The target was the protein-export chaperone SecB from Sphingobacteriaceae.

Target sequence: MKKNKASGFKLDSFTVVNFNIERKPIKQTKGEIDIEPSGVIDRKSKNFSLILNVKVKDKNDSFNLSLTSIGSFLFRDDMTSKELSNYFLTNAPAIIFPYVRAYISSVTALSGLAAVNLPVMNLSNLRDELSKNIKELDYEADVI

Starting minibinder sequence: MIIEYGSKEFRKKQAEKALEILEESFEYFKEDVLEFVDGEAEEIFENFKEKLKKALEQKLEFLN

Structure prediction before any mutation:
């Protein structure tokens, strides 16, 4: 059995830590989507946490939805900075968005009201914002 | 303006559409996303999908 470098970026978990939707008794229209990405690098645990803050509302203000998700990933020590940058900024959002899309559609449909369904989206436009909002944990003795 | 809500048939359509999107999301993940992440990610998504699918199918059963 031989482990190789191709298996170096692993999804560890996906968690929705906040979900809220408020509705008004007016006609629902097409939603506008805003996604604010951020991330946390922990080099000691070799973990990257992608945080997506998703907001969806329609022009009529018939609903206002917010969701915060955390995708936790593991990476290897021997990955280059360029590899890690691409995994964090491009791959992680693309990996996590299908979860967010499935969650929102399913949960809103379970309520018995008009569901909120996100389209399949290309998230490459989030790369620059994410790069500006990644923080690396800085600690020495308090890892435990 | 009137909120569309409430009828049994409307609620069935919402749940059925969510099941379609759930399966589409998993297929998209397998076809277009999985190459960028290891094979555990497929299992994690499949488990996530099956939990949501079970809830949606139970809702449809109650609506029959």
């Amino acid at each position: 059995m031989k482990k190789n470098k191709a298996s170096g970026f692993k999804l560890d978990s996906f968690t929705v830590v906040n979900f809220n939707i408020e509705r008004k008794p007016i006609k629902q229209t097409k939603g506008e989507i805003d996604i604010e990405p951020s991330g946390v690098i922990d080099r000691k645990s070799k973990n990257f946490s992608l945080i997506l803050n998703v907001k969806v509302k329609d022009k009529n203000d018939s609903f206002n939805l917010s969701l915060t998700s955390i995708g936790s990933f593991l990476f290897r020590d021997d990955m280059t900075s360029k590899e890690l940058s691409n995994y964090f900024l491009t791959n992680a959002p693309a990996i996590i968005f299908p979860y967010v899309r499935a969650y929102i559609s399913s949960v809103t449909a379970l309520s018995g009201l008009a569901a909120v369904n996100l389209p399949v989206m290309n998230l490459s436009n989030l790369r620059d914002e994410l790069s500006k909002n990644i923080k690396e944990l800085d600690y020495e003795a308090d890892v435990i | 303006m009137i909120i569309e809500y409430g009828s049994k048939e409307f609620r069935k359509k919402q749940a059925e559409k969510a099941l379609e999107i759930l399966e589409e999301s998993f297929e998209y993940f397998k076809e277009d996303v999985l190459e960028f992440v290891d094979g555990e990610a497929e299992e994690i998504f499949e488990n996530f999908k099956e939990k949501l699918k079970k809830a949606l199918e139970q809702k449809l059963e109650f609506l029959n």

All structures and binding effects reported here were computed, and none was measured.

The first variant carried tyrosine in place of Lys59, a residue in the binder's second helix that lay against the target's Leu110 and hydrogen-bonded to its backbone. The replacement was predicted to be helpful, and the variant became the parent, the design on which further changes were made. Tyrosine gave up the hydrogen bond but stayed against Leu110, probably offering the leucine a broader nonpolar surface.

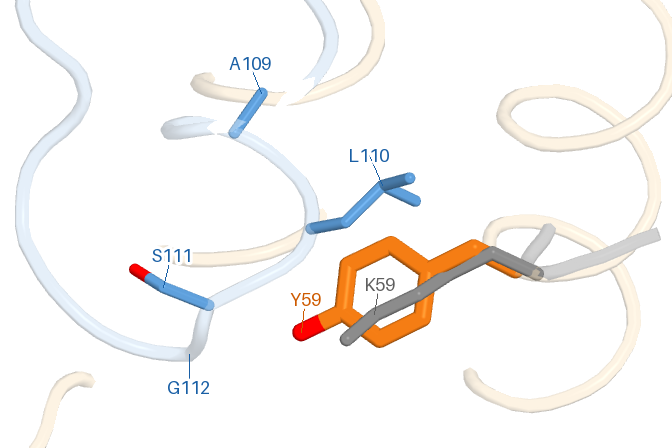
Tyrosine in place of Lys59 near the target's Leu110, with the old side chain gray, the new one orange and target residues blue. Here and below, any dashes link polar atoms that lie close in one sampled model; the description keeps to bonds found in a majority of the models.

The next variant had methionine in place of Leu22 and phenylalanine in place of Tyr28, both in the first helix. Leu22 had grazed the target's Ala102 and Ser106, while Tyr28 had rested on its Pro98. The pair was predicted to be harmful and was dropped. Phenylalanine kept the proline contact and methionine found no consistent partner, although this variant alone could not apportion the loss.

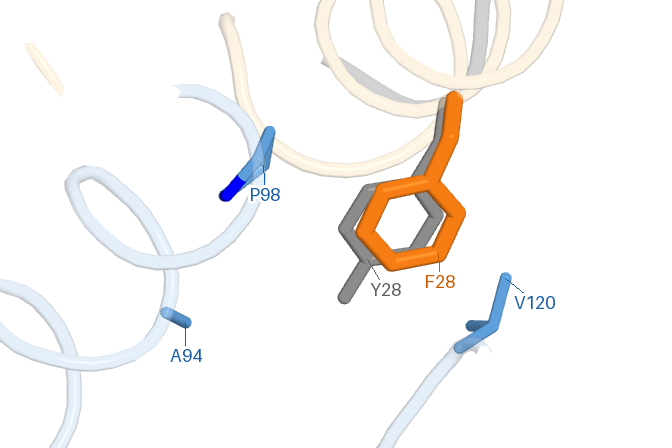
Phenylalanine in place of Tyr28, with the target's Ala94, Pro98 and Val120.

Tyrosine in place of Phe36 was combined with glutamate in place of Leu56. Phe36, in the first helix, had touched the target's Asn91, and Leu56, in the second, its Ser106 and Leu110. The prediction was that this would be very harmful, and the parent stood. No reliable binding arrangement emerged. Burying a charge against Leu110 could have been costly, but the added hydroxyl at position 36 may also have contributed.

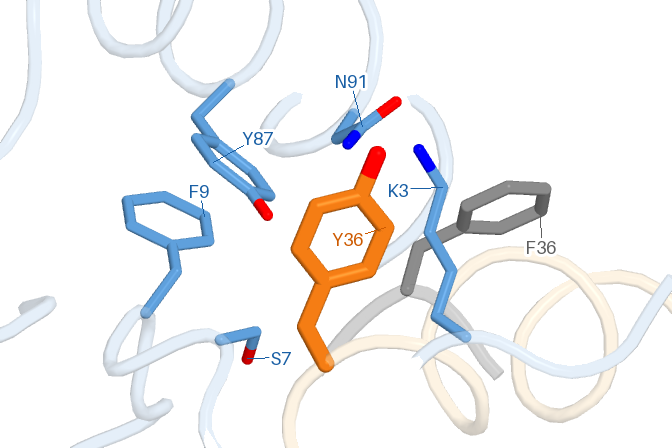
Tyrosine in place of Phe36, laid onto the parent's pose near the target's Phe9, Tyr87 and Asn91.

Lysine was then tried in place of Ile44, which sat in the second helix against the target's Leu11 and Tyr99. This was predicted to be very helpful, and it supplied the new parent. Lysine hydrogen-bonded to the target backbone at Leu11 and Asp12, while the binder's Leu22 settled against the target's Ala102, and its Phe29 against Ile95 and Pro98. A long, positively charged side chain plausibly suited this strand, with its backbone carbonyls and acidic residue, better than a short, branched one.

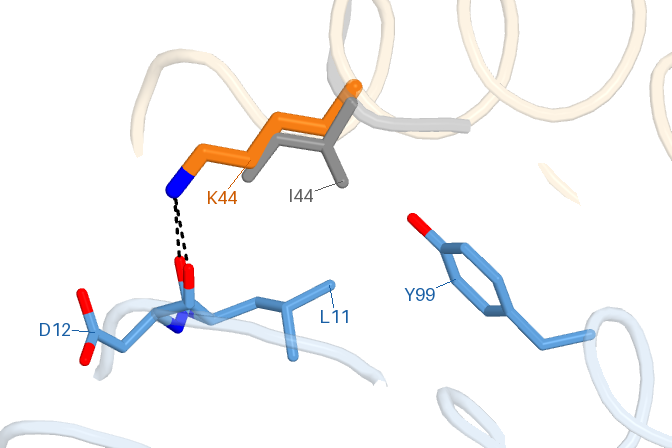
Lysine in place of Ile44, with the target's Leu11, Asp12 and Tyr99.

Another variant put alanine in place of Val33, a first-helix residue in contact with the target's Ile95. The change was expected to be harmful and was not kept. Alanine still reached Ile95, but the binder's Tyr28 shifted from the target's Pro98 to Val120, and its Phe29 lost Tyr99. The smaller side chain may have left this hydrophobic patch less well filled.

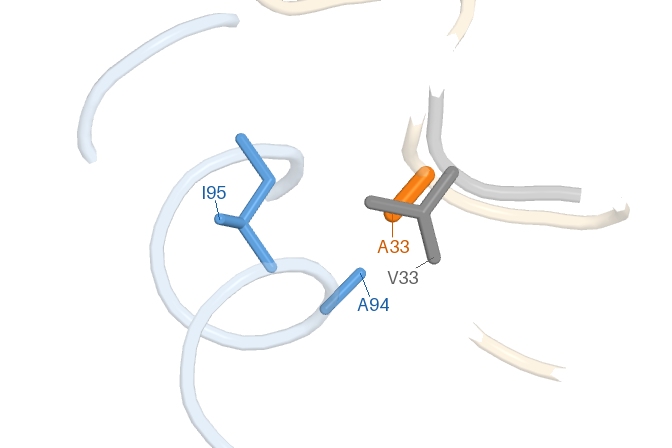
Alanine in place of Val33, with the target's Ala94 and Ile95.

Phenylalanine in place of Tyr28, the ring on the target's Pro98, was next examined alone. It was predicted to be harmless but brought no gain, so tyrosine stayed. The ring remained on the proline, suggesting that the hydroxyl mattered little. This pointed to methionine at position 22 as the likelier liability in the earlier pair, although the parent had since changed.

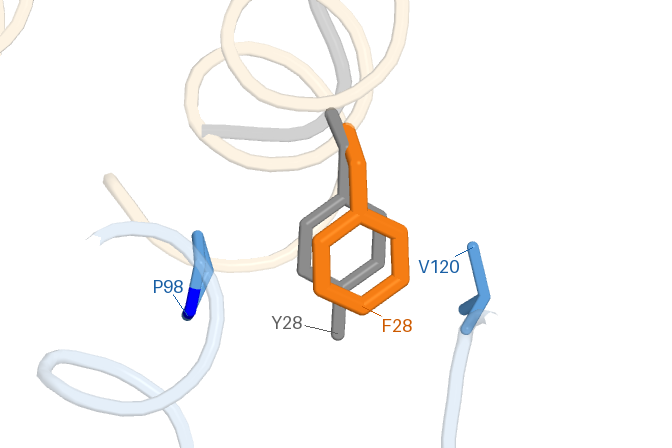
Phenylalanine in place of Tyr28, with the target's Pro98 and Val120.

Glycine in place of Tyr59 removed the second-helix side chain that covered the target's Leu110. The computed effect was very harmful, and tyrosine was retained. Glycine scarcely reached the leucine, which lysine and tyrosine had both contacted. The lost packing, perhaps compounded by glycine's tendency to loosen a helix, was a likely cause.

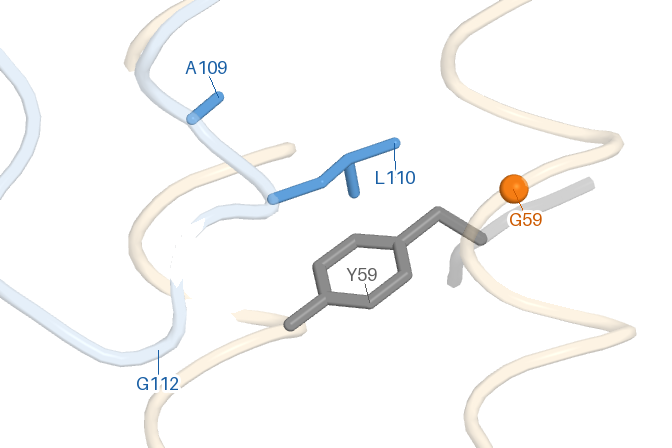
Glycine in place of Tyr59, with the target's Ala109, Leu110 and Gly112.

Aspartate in place of Ile2 was paired with isoleucine in place of Phe48. Ile2, in the binder's opening loop, had only brushed the target's Pro25, whereas Phe48, in the second helix, had nestled among its Phe14, Tyr99 and Tyr103. Together they were predicted to be very harmful and were discarded. The binder could no longer be positioned with confidence. Losing a ring from that aromatic cluster seemed the more probable cause, but neither replacement was tested alone.

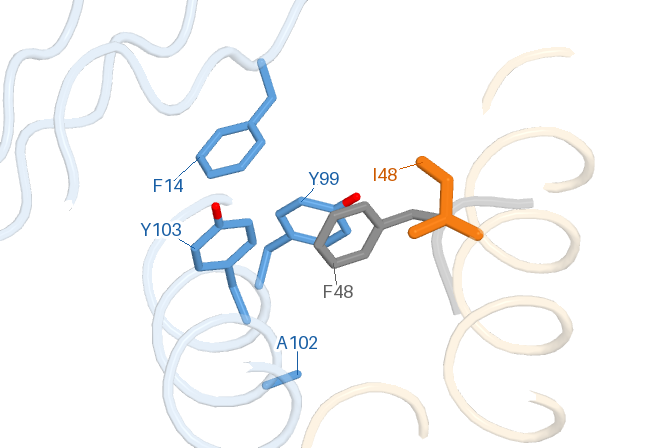
Isoleucine in place of Phe48, with the target's Phe14, Tyr99, Ala102 and Tyr103.

A further variant had lysine in place of Arg11 and aspartate in place of Glu40. Arg11, in the first helix, had lain against the target's Gly112; Glu40, in the loop between the helices, had no steady target partner. The combination was predicted to be helpful and became the parent. Lysine kept the Gly112 contact, and aspartate lightly touched the target's Leu11. Hydrogen bonds appeared from the binder's Tyr5, Ser25 and Phe36 backbone to the target's Ala114 backbone, Arg101 and Asn91, respectively. Meanwhile, the binder's Lys44 lost its backbone hydrogen bonds but stayed against the strand, so those bonds were apparently dispensable. The gain may have come from a small resettling of the interface, and neither replacement could be credited alone.

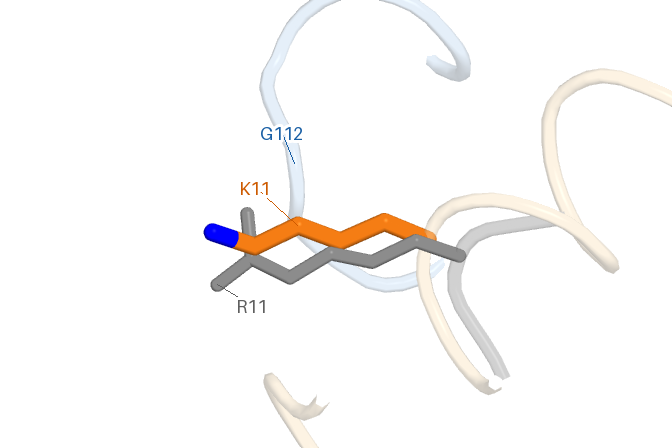
Lysine in place of Arg11, with the target's Gly112.

Arginine in place of Phe10 was tried with tyrosine in place of Phe48. The first-helix Phe10 had covered the target's Leu113 and Ala114, and Phe48 had occupied the cluster of Phe14, Tyr99 and Tyr103. This variant, predicted to be harmful, was set aside. Arginine made no lasting contact, while tyrosine gained a hydrogen bond to the Tyr99 backbone but lost Tyr103. Either increase in polarity could have been a poor match for these largely nonpolar sites.

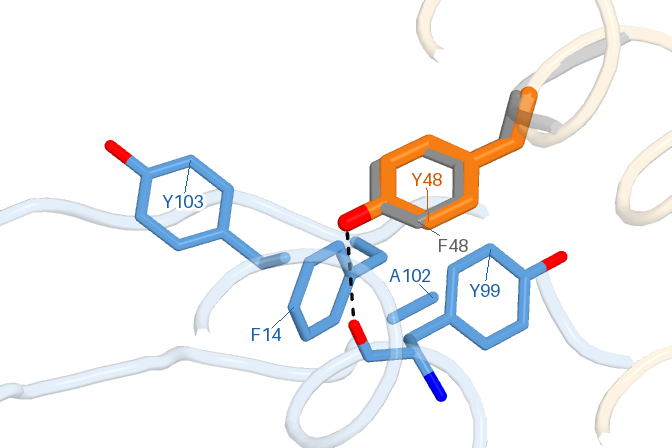
Tyrosine in place of Phe48, with the target's Phe14, Tyr99, Ala102 and Tyr103.

Leucine was put in place of Asp38, a connecting-loop residue that touched the target's Ser7 and Lys10 and hydrogen-bonded to its backbone at Gly8 and Phe9. The replacement was expected to be harmful, leaving the parent unchanged. Leucine preserved the Ser7 contact and the backbone pairing with Phe9 but lost Gly8 and Lys10. The binder's Phe36 also parted from the target's Ala94 and Ile95. A polar side chain probably helped to anchor the loop here.

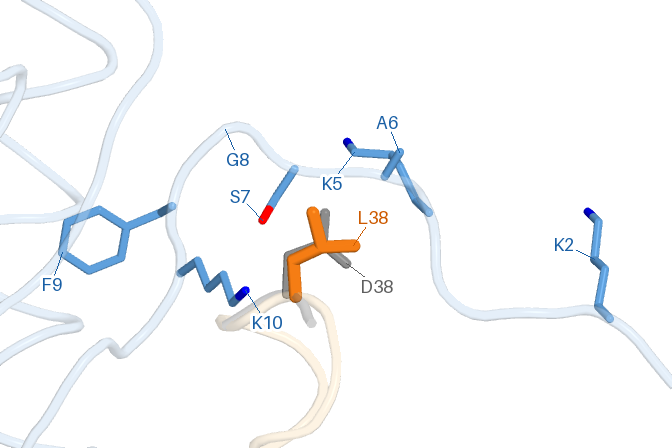
Leucine in place of Asp38, beside the target's stretch from Lys5 to Lys10.

Glutamate in place of Lys17 reversed the charge of a first-helix residue that just reached the target's Asn117. It was predicted to be harmless, with no benefit, and was not adopted. Glutamate touched Asn117 equally lightly, as might be expected at an exposed position on the rim.

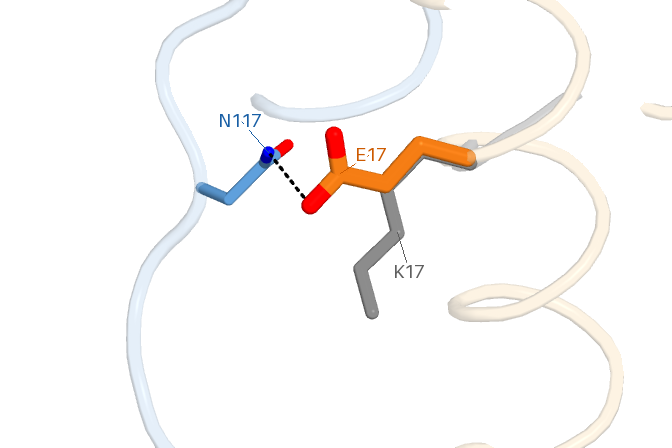
Glutamate in place of Lys17, with the target's Asn117.

Methionine in place of Leu22 was then combined with leucine in place of Glu35, both in the first helix. Leu22 now rested on the target's Ala102, and Glu35 skimmed its Ala6. The pair was predicted to be very harmful and went no further. Methionine only grazed the target's Ala102 and Ser106, and the new leucine its Asn4. Both variants containing Met22 had thus fared poorly, hinting that leucine fitted better, though methionine was never tested by itself.

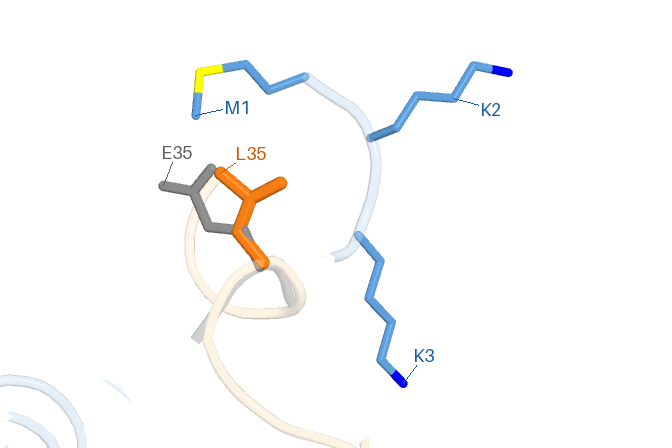
Leucine in place of Glu35, with the target's Met1, Lys2 and Lys3.

Leucine was also tried in place of Phe36, which lay against the target's Asn91, Ala94 and Ile95 and bonded to Asn91 through its backbone. The modelled effect was harmless but no improvement, so phenylalanine remained. Leucine kept all of these interactions except the one with Ala94, suggesting that nonpolar bulk sufficed without a ring.

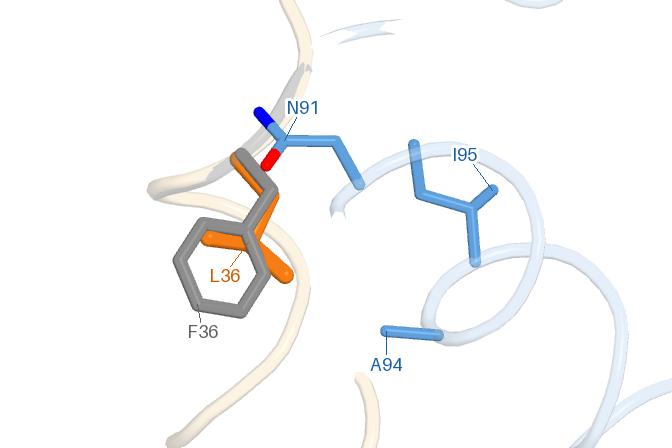
Leucine in place of Phe36, with the target's Asn91, Ala94 and Ile95.

Phenylalanine in place of Leu56 enlarged a second-helix side chain seated on the target's Ser106 and Leu110. This was predicted to be very harmful, and leucine was kept. The ring additionally reached the target's Ala109, but the binder's Leu22 lost Ala102, and its Phe36 lost Ala94 and Ile95. The extra bulk may have levered the binder away from the target helix.

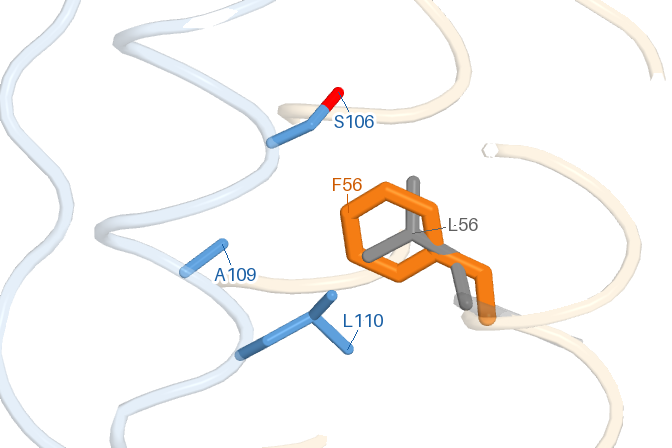
Phenylalanine in place of Leu56, with the target's Ser106, Ala109 and Leu110.

Aspartate was introduced in place of Gly39, a connecting-loop residue in faint contact with the target's Lys10. The change was expected to be harmful and was not carried forward. The new aspartate found no steady partner. The binder's Asp40 formed a salt bridge with Lys10, but its Lys44 came close to that same positive charge, and its Phe36 lost the Asn91 hydrogen bond and the contacts with Ala94 and Ile95. Glycine may have allowed a loop shape that aspartate disfavored.

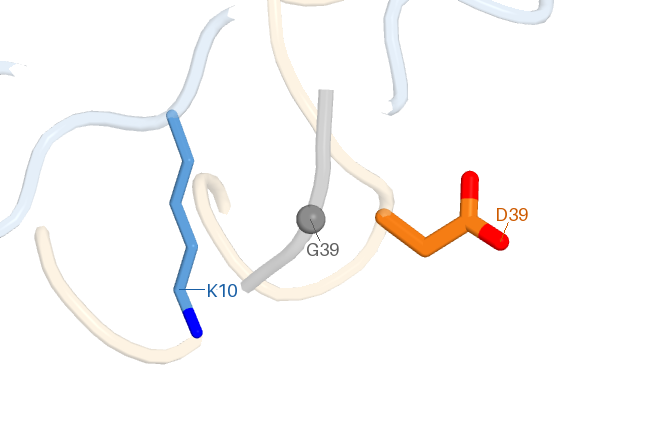
Aspartate in place of Gly39, with the target's Lys10.

The best design overall therefore carried lysine in place of Arg11, aspartate in place of Glu40, lysine in place of Ile44 and tyrosine in place of Lys59. It was predicted to be a large improvement on the start, with a confidently modelled interface.

Final sequence: MIIEYGSKEFKKKQAEKALEILEESFEYFKEDVLEFVDGDAEEKFENFKEKLKKALEQYLEFLN

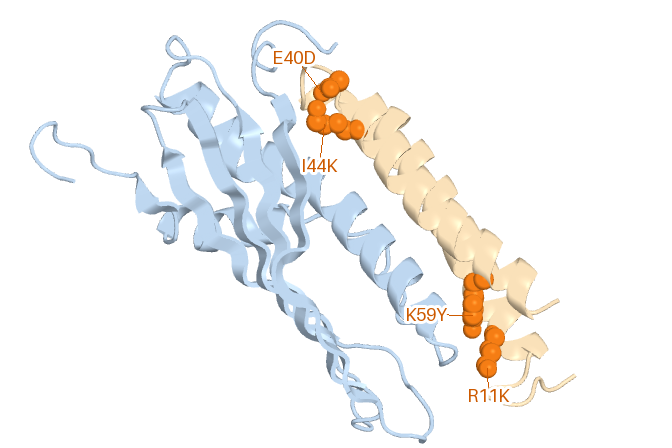
The final complex, with the target pale blue, the binder pale orange and the side chains that differ from the start as orange spheres.

The predictions favored well-fitted nonpolar side chains along the target's helical surface from Asn91 to Leu110. On the binder, these were valine at 33, phenylalanine or leucine at 36, an aromatic ring at 28, leucine at 56 and tyrosine at 59, supported by the untested Phe29, Phe45 and Leu52. Paired replacements suggested, less firmly, keeping Leu22, Phe48 in the target's aromatic cluster and Phe10 on its Leu113 loop. Along the target's Ser7 to Asp12, the predictions favored a polar aspartate at binder position 38, a flexible glycine at 39 and a long, charged lysine at 44, while Lys11 and Asp40 were supported only together. Position 17 tolerated either charge. The changes predicted to be worth avoiding were shrinking positions 33 or 59, enlarging 56, making 38 hydrophobic and, more tentatively, putting charges on the nonpolar contacts at 10 and 56.